The target is the protein YjdM homolog: MRLLYVIKKENPMDQMPNCPKCQSEYVYHDSINFVCPDCGNEWDNNEIQESDDDQLIVKDSNGNLLAEGDNVLLIKDLKLKGSSEVLKKGTKFKNIRLVNGDHNVDCGKIMLKSEFLKKA

The starting nanobody, numbered sequentially along the chain, is: QLQLQESGPGLVKPSETLSLTCTVSGGSVRASFFYWGWIRQPPGKGLEWIGHIDNRGNTNYNPSLENRVTISVDTSKNQFSLKLSSVTAADTAVYYCAREPRENNEDIKIKGGYRGQGTLVTVSS

Computed backbone of the complex, before any changes:
């Protein structure tokens, strides 16, 4: 059985944190730890992550530095899991954000590795 | 920005069919990155996943409900719907529609996890 947890996003009264490693909104609590279904990270409330003050250095596939707000292009087709559809080479993503993790470029609906992108 | 709005009758008689619609704005039910799902919370209990549908019409349902659940999508209205047949008082709950991400893989992580405000459906004579 596939277990799909949807961490609700409601009024500000909710106290469930985003994942400190990948910023996933799907974090759930398993009675012991917070669990991120996206990256597999597990932590408790005693673990505090200082992430937003660190300077991120992210380079595209050509070695060029990426910055917050840049536009990028996908350099190869990427497959969607469970589908015959692909994200096509040449797809443009505007106004990116940089994040910690192996999928270090936040393209809005998706997060991608900077090695698959080139600065546009 | 994405908004999900549940609509439908708030009162349903026992043995009848509960029918809800979710209207999507700020996004498209045809998007391939997501499933479109339904979740409920009975009074005093935790959240229960009902099921979801993808952009191609493929469904997955909670096994405990699967013989009573139908989820469908209407791309022309940018809506998706829930039908739950043969309801009893145990089906009284707040019902939420949701956008769920597809499964991640090594190359792509998909953001998502967004749900509506919820609508109370009471099953009562």
């Amino acid at each position: 059985m596939r277990l799909l947890y949807v961490i609700k996003k409601e009024n500000p009264m909710d106290q469930m944190p985003n994942c400190p490693k990948c910023q996933s909104e799907y974090v759930y609590h398993d009675s012991i730890n917070f669990v991120c279904p996206d990256c597999g990270n597990e932590w408790d409330n005693n673990e505090i992550q200082e992430s937003d003050d660190d300077q991120l250095i992210v380079k595209d596939s050509n070695g060029n530095l990426l910055a917050e707000g840049d536009n990028v292009l996908l350099i190869k087709d990427l497959k969607l899991k469970g589908s015959s559809e692909v994200l096509k080479k040449g797809t443009k993503f505007k106004n990116i954000r940089l994040v910690n993790g192996d999928h270090n470029v936040d393209c809005g609906k998706i997060m991608l590795k900077s090695e698959f992108l080139k600065k546009a | 920005q994405l908004q999900l709005q549940e609509s439908g009758p708030g009162l349903v008689k026992p043995s009848e069919t509960l029918s809800l619609t979710c209207t999507v704005s700020g996004g498209s039910v045809r998007a391939s990155f997501f499933y479109w799902g339904w979740i409920r919370q009975p009074p005093g209990k935790g959240l229960e996943w009902i099921g979801h549908i993808d952009n191609r019409g493929n469904t997955n349902y909670n096994p405990s409900l699967e013989n009573r659940v139908t989820i469908s999508v209407d791309t022309s209205k940018n809506q998706f719907s829930l039908k739950l047949s043969s309801v009893t008082a145990a089906d009284t709950a707040v019902y939420y529609c949701a956008r769920e991400p597809r499964e991640n893989n090594e190359d792509i992580k998909i953001k998502g996890g967004y749900r509506g405000q919820g609508t109370l459906v009471t099953v009562s004579s």

All structures and binding effects here are computed, and would need experiments to confirm them.

## Mutant 1: A98E and N105H

In the A98E/N105H variant, the binder's predicted hold on the target is weaker. In the starting CDR3, A98 only grazes target V6, while N105 hydrogen-bonds to the backbone of target K79 and rests against K81. The mutant has no reliable bound structure, and the two substitutions' effects cannot be separated.

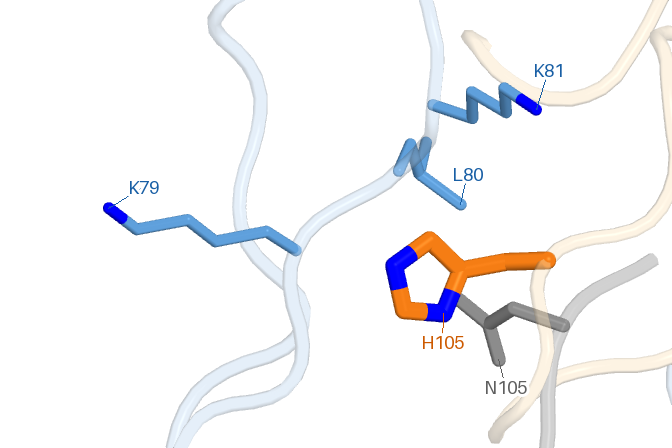
N105H near target K79, L80 and K81, with the old side chain gray, the new one orange and target residues blue. Dashes in these pictures mark polar contacts in a single prediction; a bond that most other predictions lack is treated as absent in the text.

## Mutant 2: N105Y

With N105Y, the computed affinity falls. The tyrosine cannot be placed with confidence, but its ring may be too bulky for the spot asparagine occupies beside target K79 and K81.

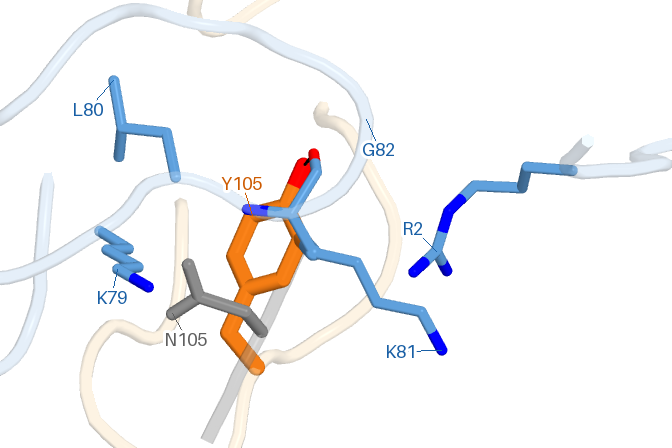
N105Y beside target K79, L80, K81 and G82.

## Mutant 3: N104R

The binder is changed by N104R, and what follows is a predicted loss of binding. N104, in CDR3, just brushes target K81. Arginine could be repelled by that lysine, though there is no dependable model of the complex to support this.

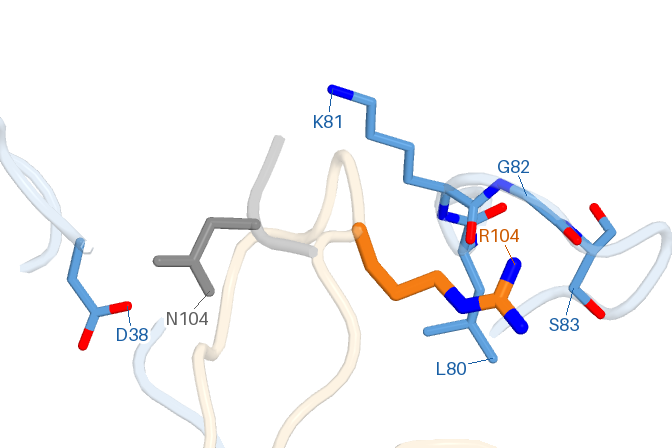
N104R overlaid on the parent's pose, near target L80, K81, G82 and S83.

## Mutant 4: N104L

With N104L installed, the nanobody is expected to be an inferior binder. Its placement is again uncertain. Since neutral leucine also loses, charge cannot be the whole story at this position. Asparagine may instead help CDR3 hold its shape.

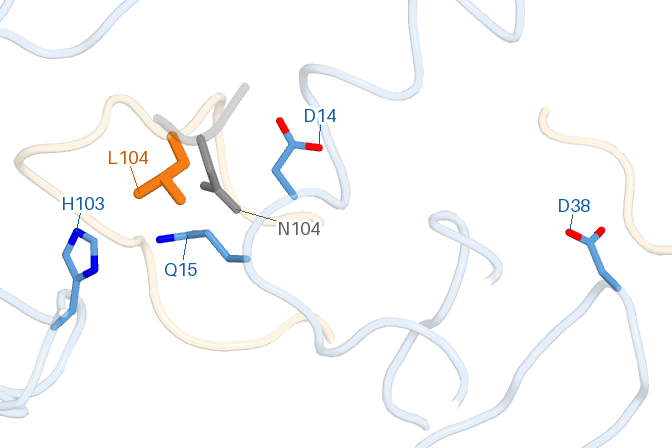
N104L with target D14, Q15, D38 and H103.

## Mutant 5: I110L and G112W

Following I110L and G112W, modelled binding is reduced. Binder I110, in CDR3, lies against the target's own I110, while binder G112 makes no lasting contact. No trustworthy pose emerges, so the cost could lie in reshaping a hydrophobic contact, replacing a flexible glycine, or both.

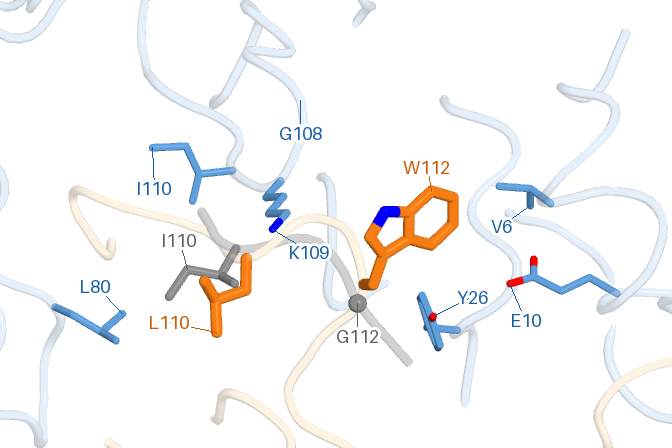
I110L and G112W with target residues including L80, G108, K109 and I110.

## Mutant 6: G112L

G112L is worth a look, because on its own it impairs predicted binding. The contacts don't explain this: the glycine has no steady partner, and the mutant's pose is unresolved. The end of CDR3 may need glycine's small size or backbone freedom.

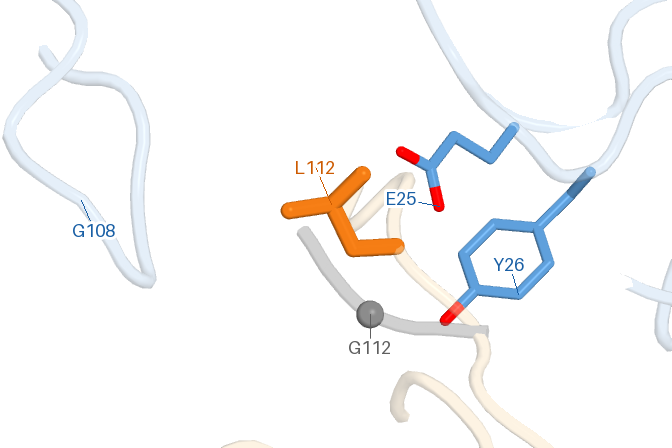
G112L overlaid on the parent's pose, with target E25, Y26 and G108.

## Mutant 7: E103Y and E106D

In the E103Y/E106D variant, the modelled grip on the target is weaker. In the parent's CDR3, E103 leans on target K81, and E106 makes backbone hydrogen bonds with target H103 and K113. Tyrosine removes a negative charge near a lysine and aspartate shortens a side chain, but without a credible pose neither can be singled out. The starting design remains the parent sequence.

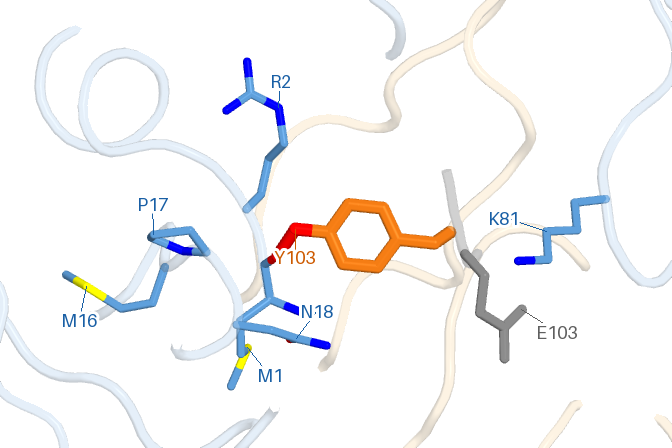
E103Y with target residues including M16, P17, N18 and K81.

## Mutant 8: S32M

With S32M, predicted affinity rises sharply. Serine at this CDR1 position hydrogen-bonds to target E85, whereas methionine settles against target L80, E85 and V86. A long, flexible, nonpolar side chain probably covers this partly hydrophobic loop better than a small hydroxyl can.

The binder also shifts, bringing its I108 against target L87 and taking its N105 off target K81. S32M joins the parent sequence.

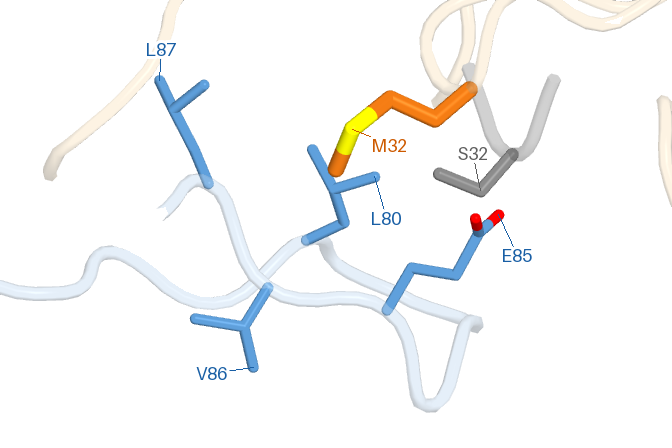
S32M with target L80, E85, V86 and L87.

## Mutant 9: N55S

The next substitution is N55S, with essentially no net effect on computed binding. Asparagine and serine both hydrogen-bond from this CDR2 position to target E85, suggesting that either small polar residue will serve. The pose moves, and binder I108 loses its contact with target L87. The parent sequence keeps N55.

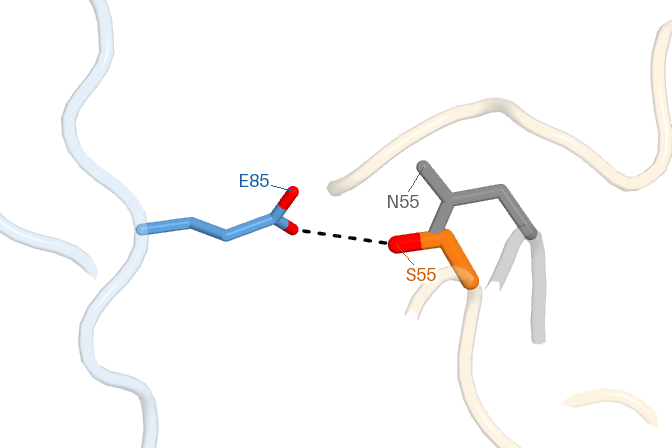
N55S beside target E85.

## Mutant 10: R102K

With R102K installed, the nanobody is predicted to be a roughly equivalent binder. R102, in CDR3, only skims the target loop from L80 to S83. Lysine forms a salt bridge with target E85 in an adjusted pose, but this brings no clear gain, and R102 stays.

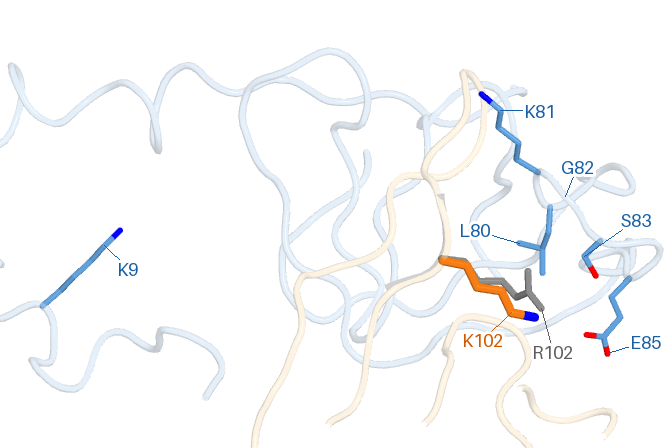
R102K with target residues including L80 through S83 and E85.

## Mutant 11: N60L and R102N

Following N60L and R102N, predicted binding is greatly reduced. N60, in CDR2, has no consistent target contact, and binder R102 touches the target loop only lightly, so the contacts don't account for so large a drop. The mutant cannot be positioned reliably. Losing a long, positive side chain at 102 may matter, but so may N60L.

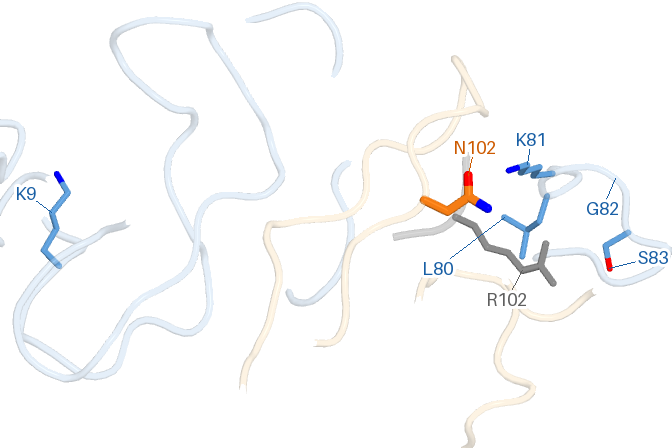
R102N with target K9 and L80 through S83.

## Mutant 12: I108Q

I108Q deserves attention because it severely impairs modelled binding. In the parent, this CDR3 isoleucine nestles among target L78, L87, I110 and L112. The glutamine variant has no convincing bound arrangement. The likely problem is that a polar amide would give up water here and find few hydrogen-bond partners in return.

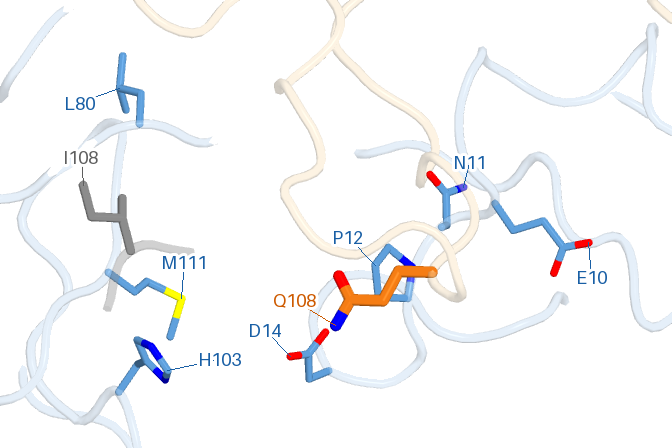
I108Q overlaid on the parent's pose, with target residues including L80, H103 and M111.

## Mutant 13: N105T

In the N105T variant, the binder's predicted hold is stronger. Asparagine's hydrogen bond to the target K79 backbone gives way to threonine packing against target L80 and K81. As the pose adjusts, binder R102 gains a hydrogen bond to the target K81 backbone.

A compact, branched side chain seems to fit this loop better than tyrosine, although that was tried on an earlier parent. N105T is carried forward with S32M.

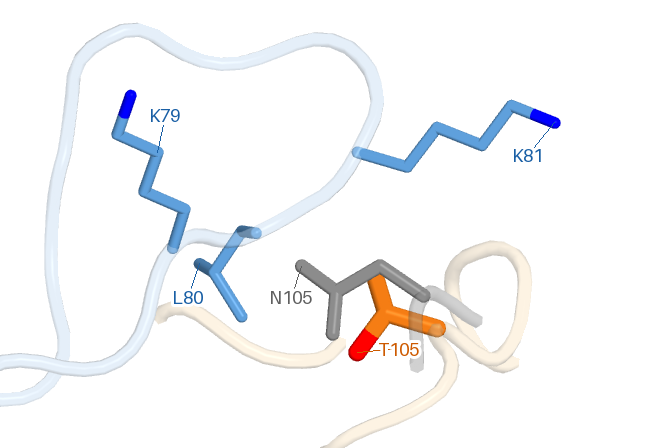
N105T with target K79, L80 and K81.

## Mutant 14: M32V

With M32V, the expected affinity falls. In the current parent, methionine contacts target L80 and V86, while valine touches L80 and E85 but misses V86. The binder moves, so that its R56 stops packing against target E85 and its R102 gains a hydrogen bond to the target G82 backbone. Position 32 appears to need reach as well as hydrophobicity, and methionine stays.

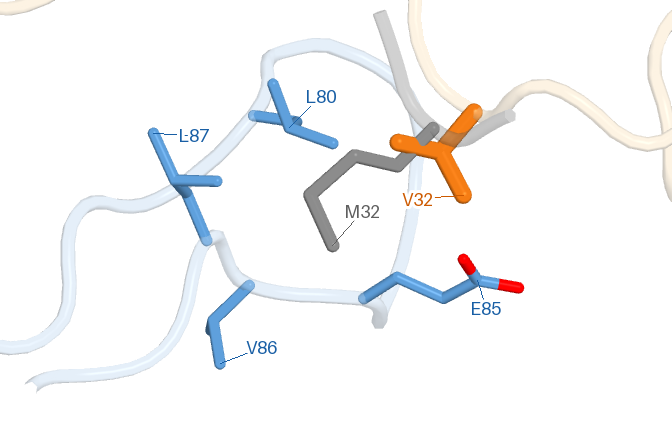
M32V with target L80, E85, V86 and L87.

## Mutant 15: A31D and R56L

The binder is changed by A31D and R56L, and the predicted result is enhanced binding. In CDR1, A31 scarcely reaches target K109, whereas aspartate forms a salt bridge with it. In CDR2, leucine gives up R56's salt bridge to target E85 but still lies against that residue. The pose shifts, and binder R102 adds a hydrogen bond to the target G82 backbone.

The new charge pair is a plausible contributor, but neither substitution is tested alone. Both enter the parent sequence.

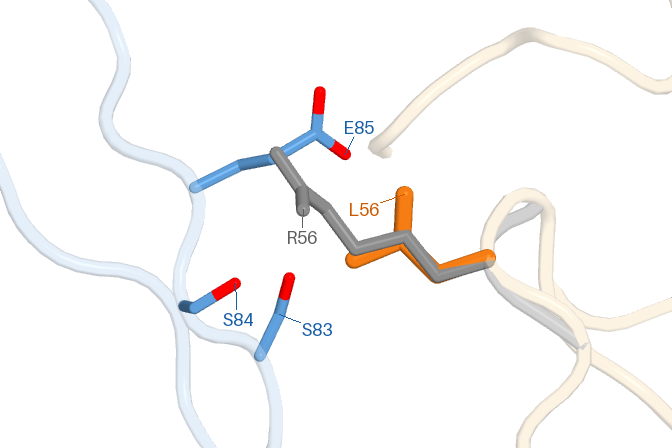
R56L beside target S83, S84 and E85, with the old binder overlaid on the new pose.

## Mutant 16: R102Q

With R102Q installed, the nanobody is modelled as a poorer binder. By now R102 rests on target L80 and hydrogen-bonds to the backbone of K81 and G82. Glutamine bonds to and packs against G82 alone. Given that lysine was tolerated earlier, length, positive charge or both probably count here, and R102 is retained.

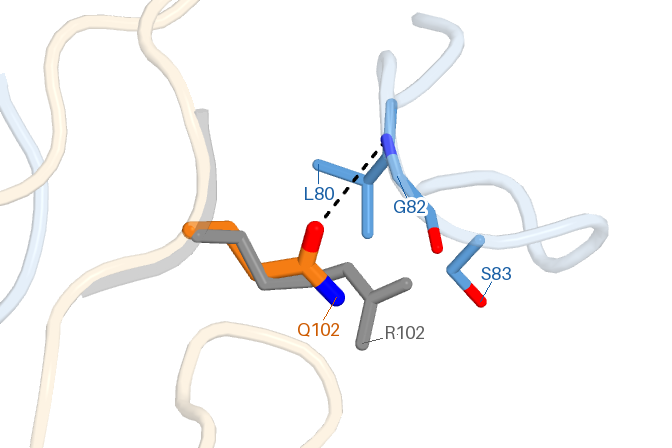
R102Q near target L80, G82 and S83, with the old binder overlaid on the new pose.

## Mutant 17: G113Q

Following G113Q, computed binding is about the same. Neither residue at this CDR3 position makes a persistent target contact. The pose changes and binder K111 loses its packing against target K109, at no evident cost. The substitution is not kept.

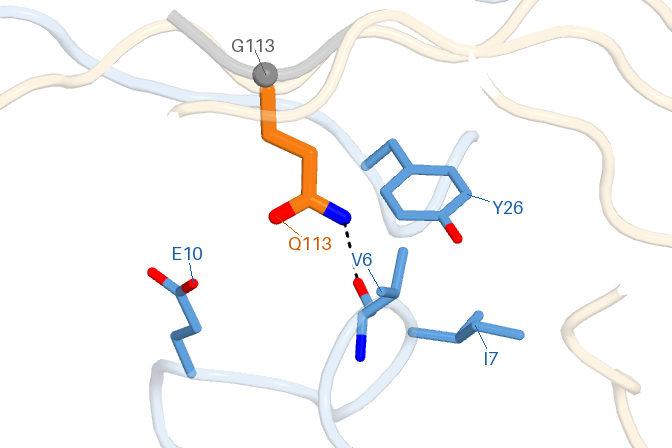
G113Q with target V6, I7, E10 and Y26, with the old binder overlaid on the new pose.

## What this target wants from a binder

The best design is mutant 15, which carries A31D, S32M, R56L and N105T. It has a confidently modelled interface and is predicted to bind far better than the start: QLQLQESGPGLVKPSETLSLTCTVSGGSVRDMFFYWGWIRQPPGKGLEWIGHIDNLGNTNYNPSLENRVTISVDTSKNQFSLKLSSVTAADTAVYYCAREPRENTEDIKIKGGYRGQGTLVTVSS

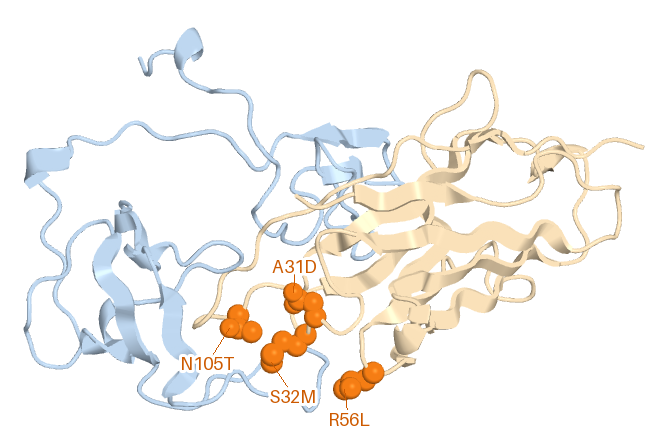
The final complex, with the target pale blue, the binder pale orange and side chains that differ from the start as orange spheres.

The predictions favor a hydrophobic center. Binder I108 sits among target L78, L87, I110 and L112, supported by binder F33 and I110, while a long nonpolar side chain at binder position 32 reaches target L80 and V86. Alongside, binder K109 and K111 pair backbone to backbone with target M111 and K109, respectively, and binder K111 forms a salt bridge with target D106.

Along the target loop from L80 to E85, they favor a compact threonine at binder position 105, a long basic residue at 102 and a small hydrogen-bonding residue at 55. Aspartate at 31, facing target K109, and leucine at 56 are supported only as a pair.

The predictions argue against a polar replacement for binder I108, shortening M32 or R102, a large ring at 105, and bulkier residues at N104 or G112, even though those last two make little or no contact with the target.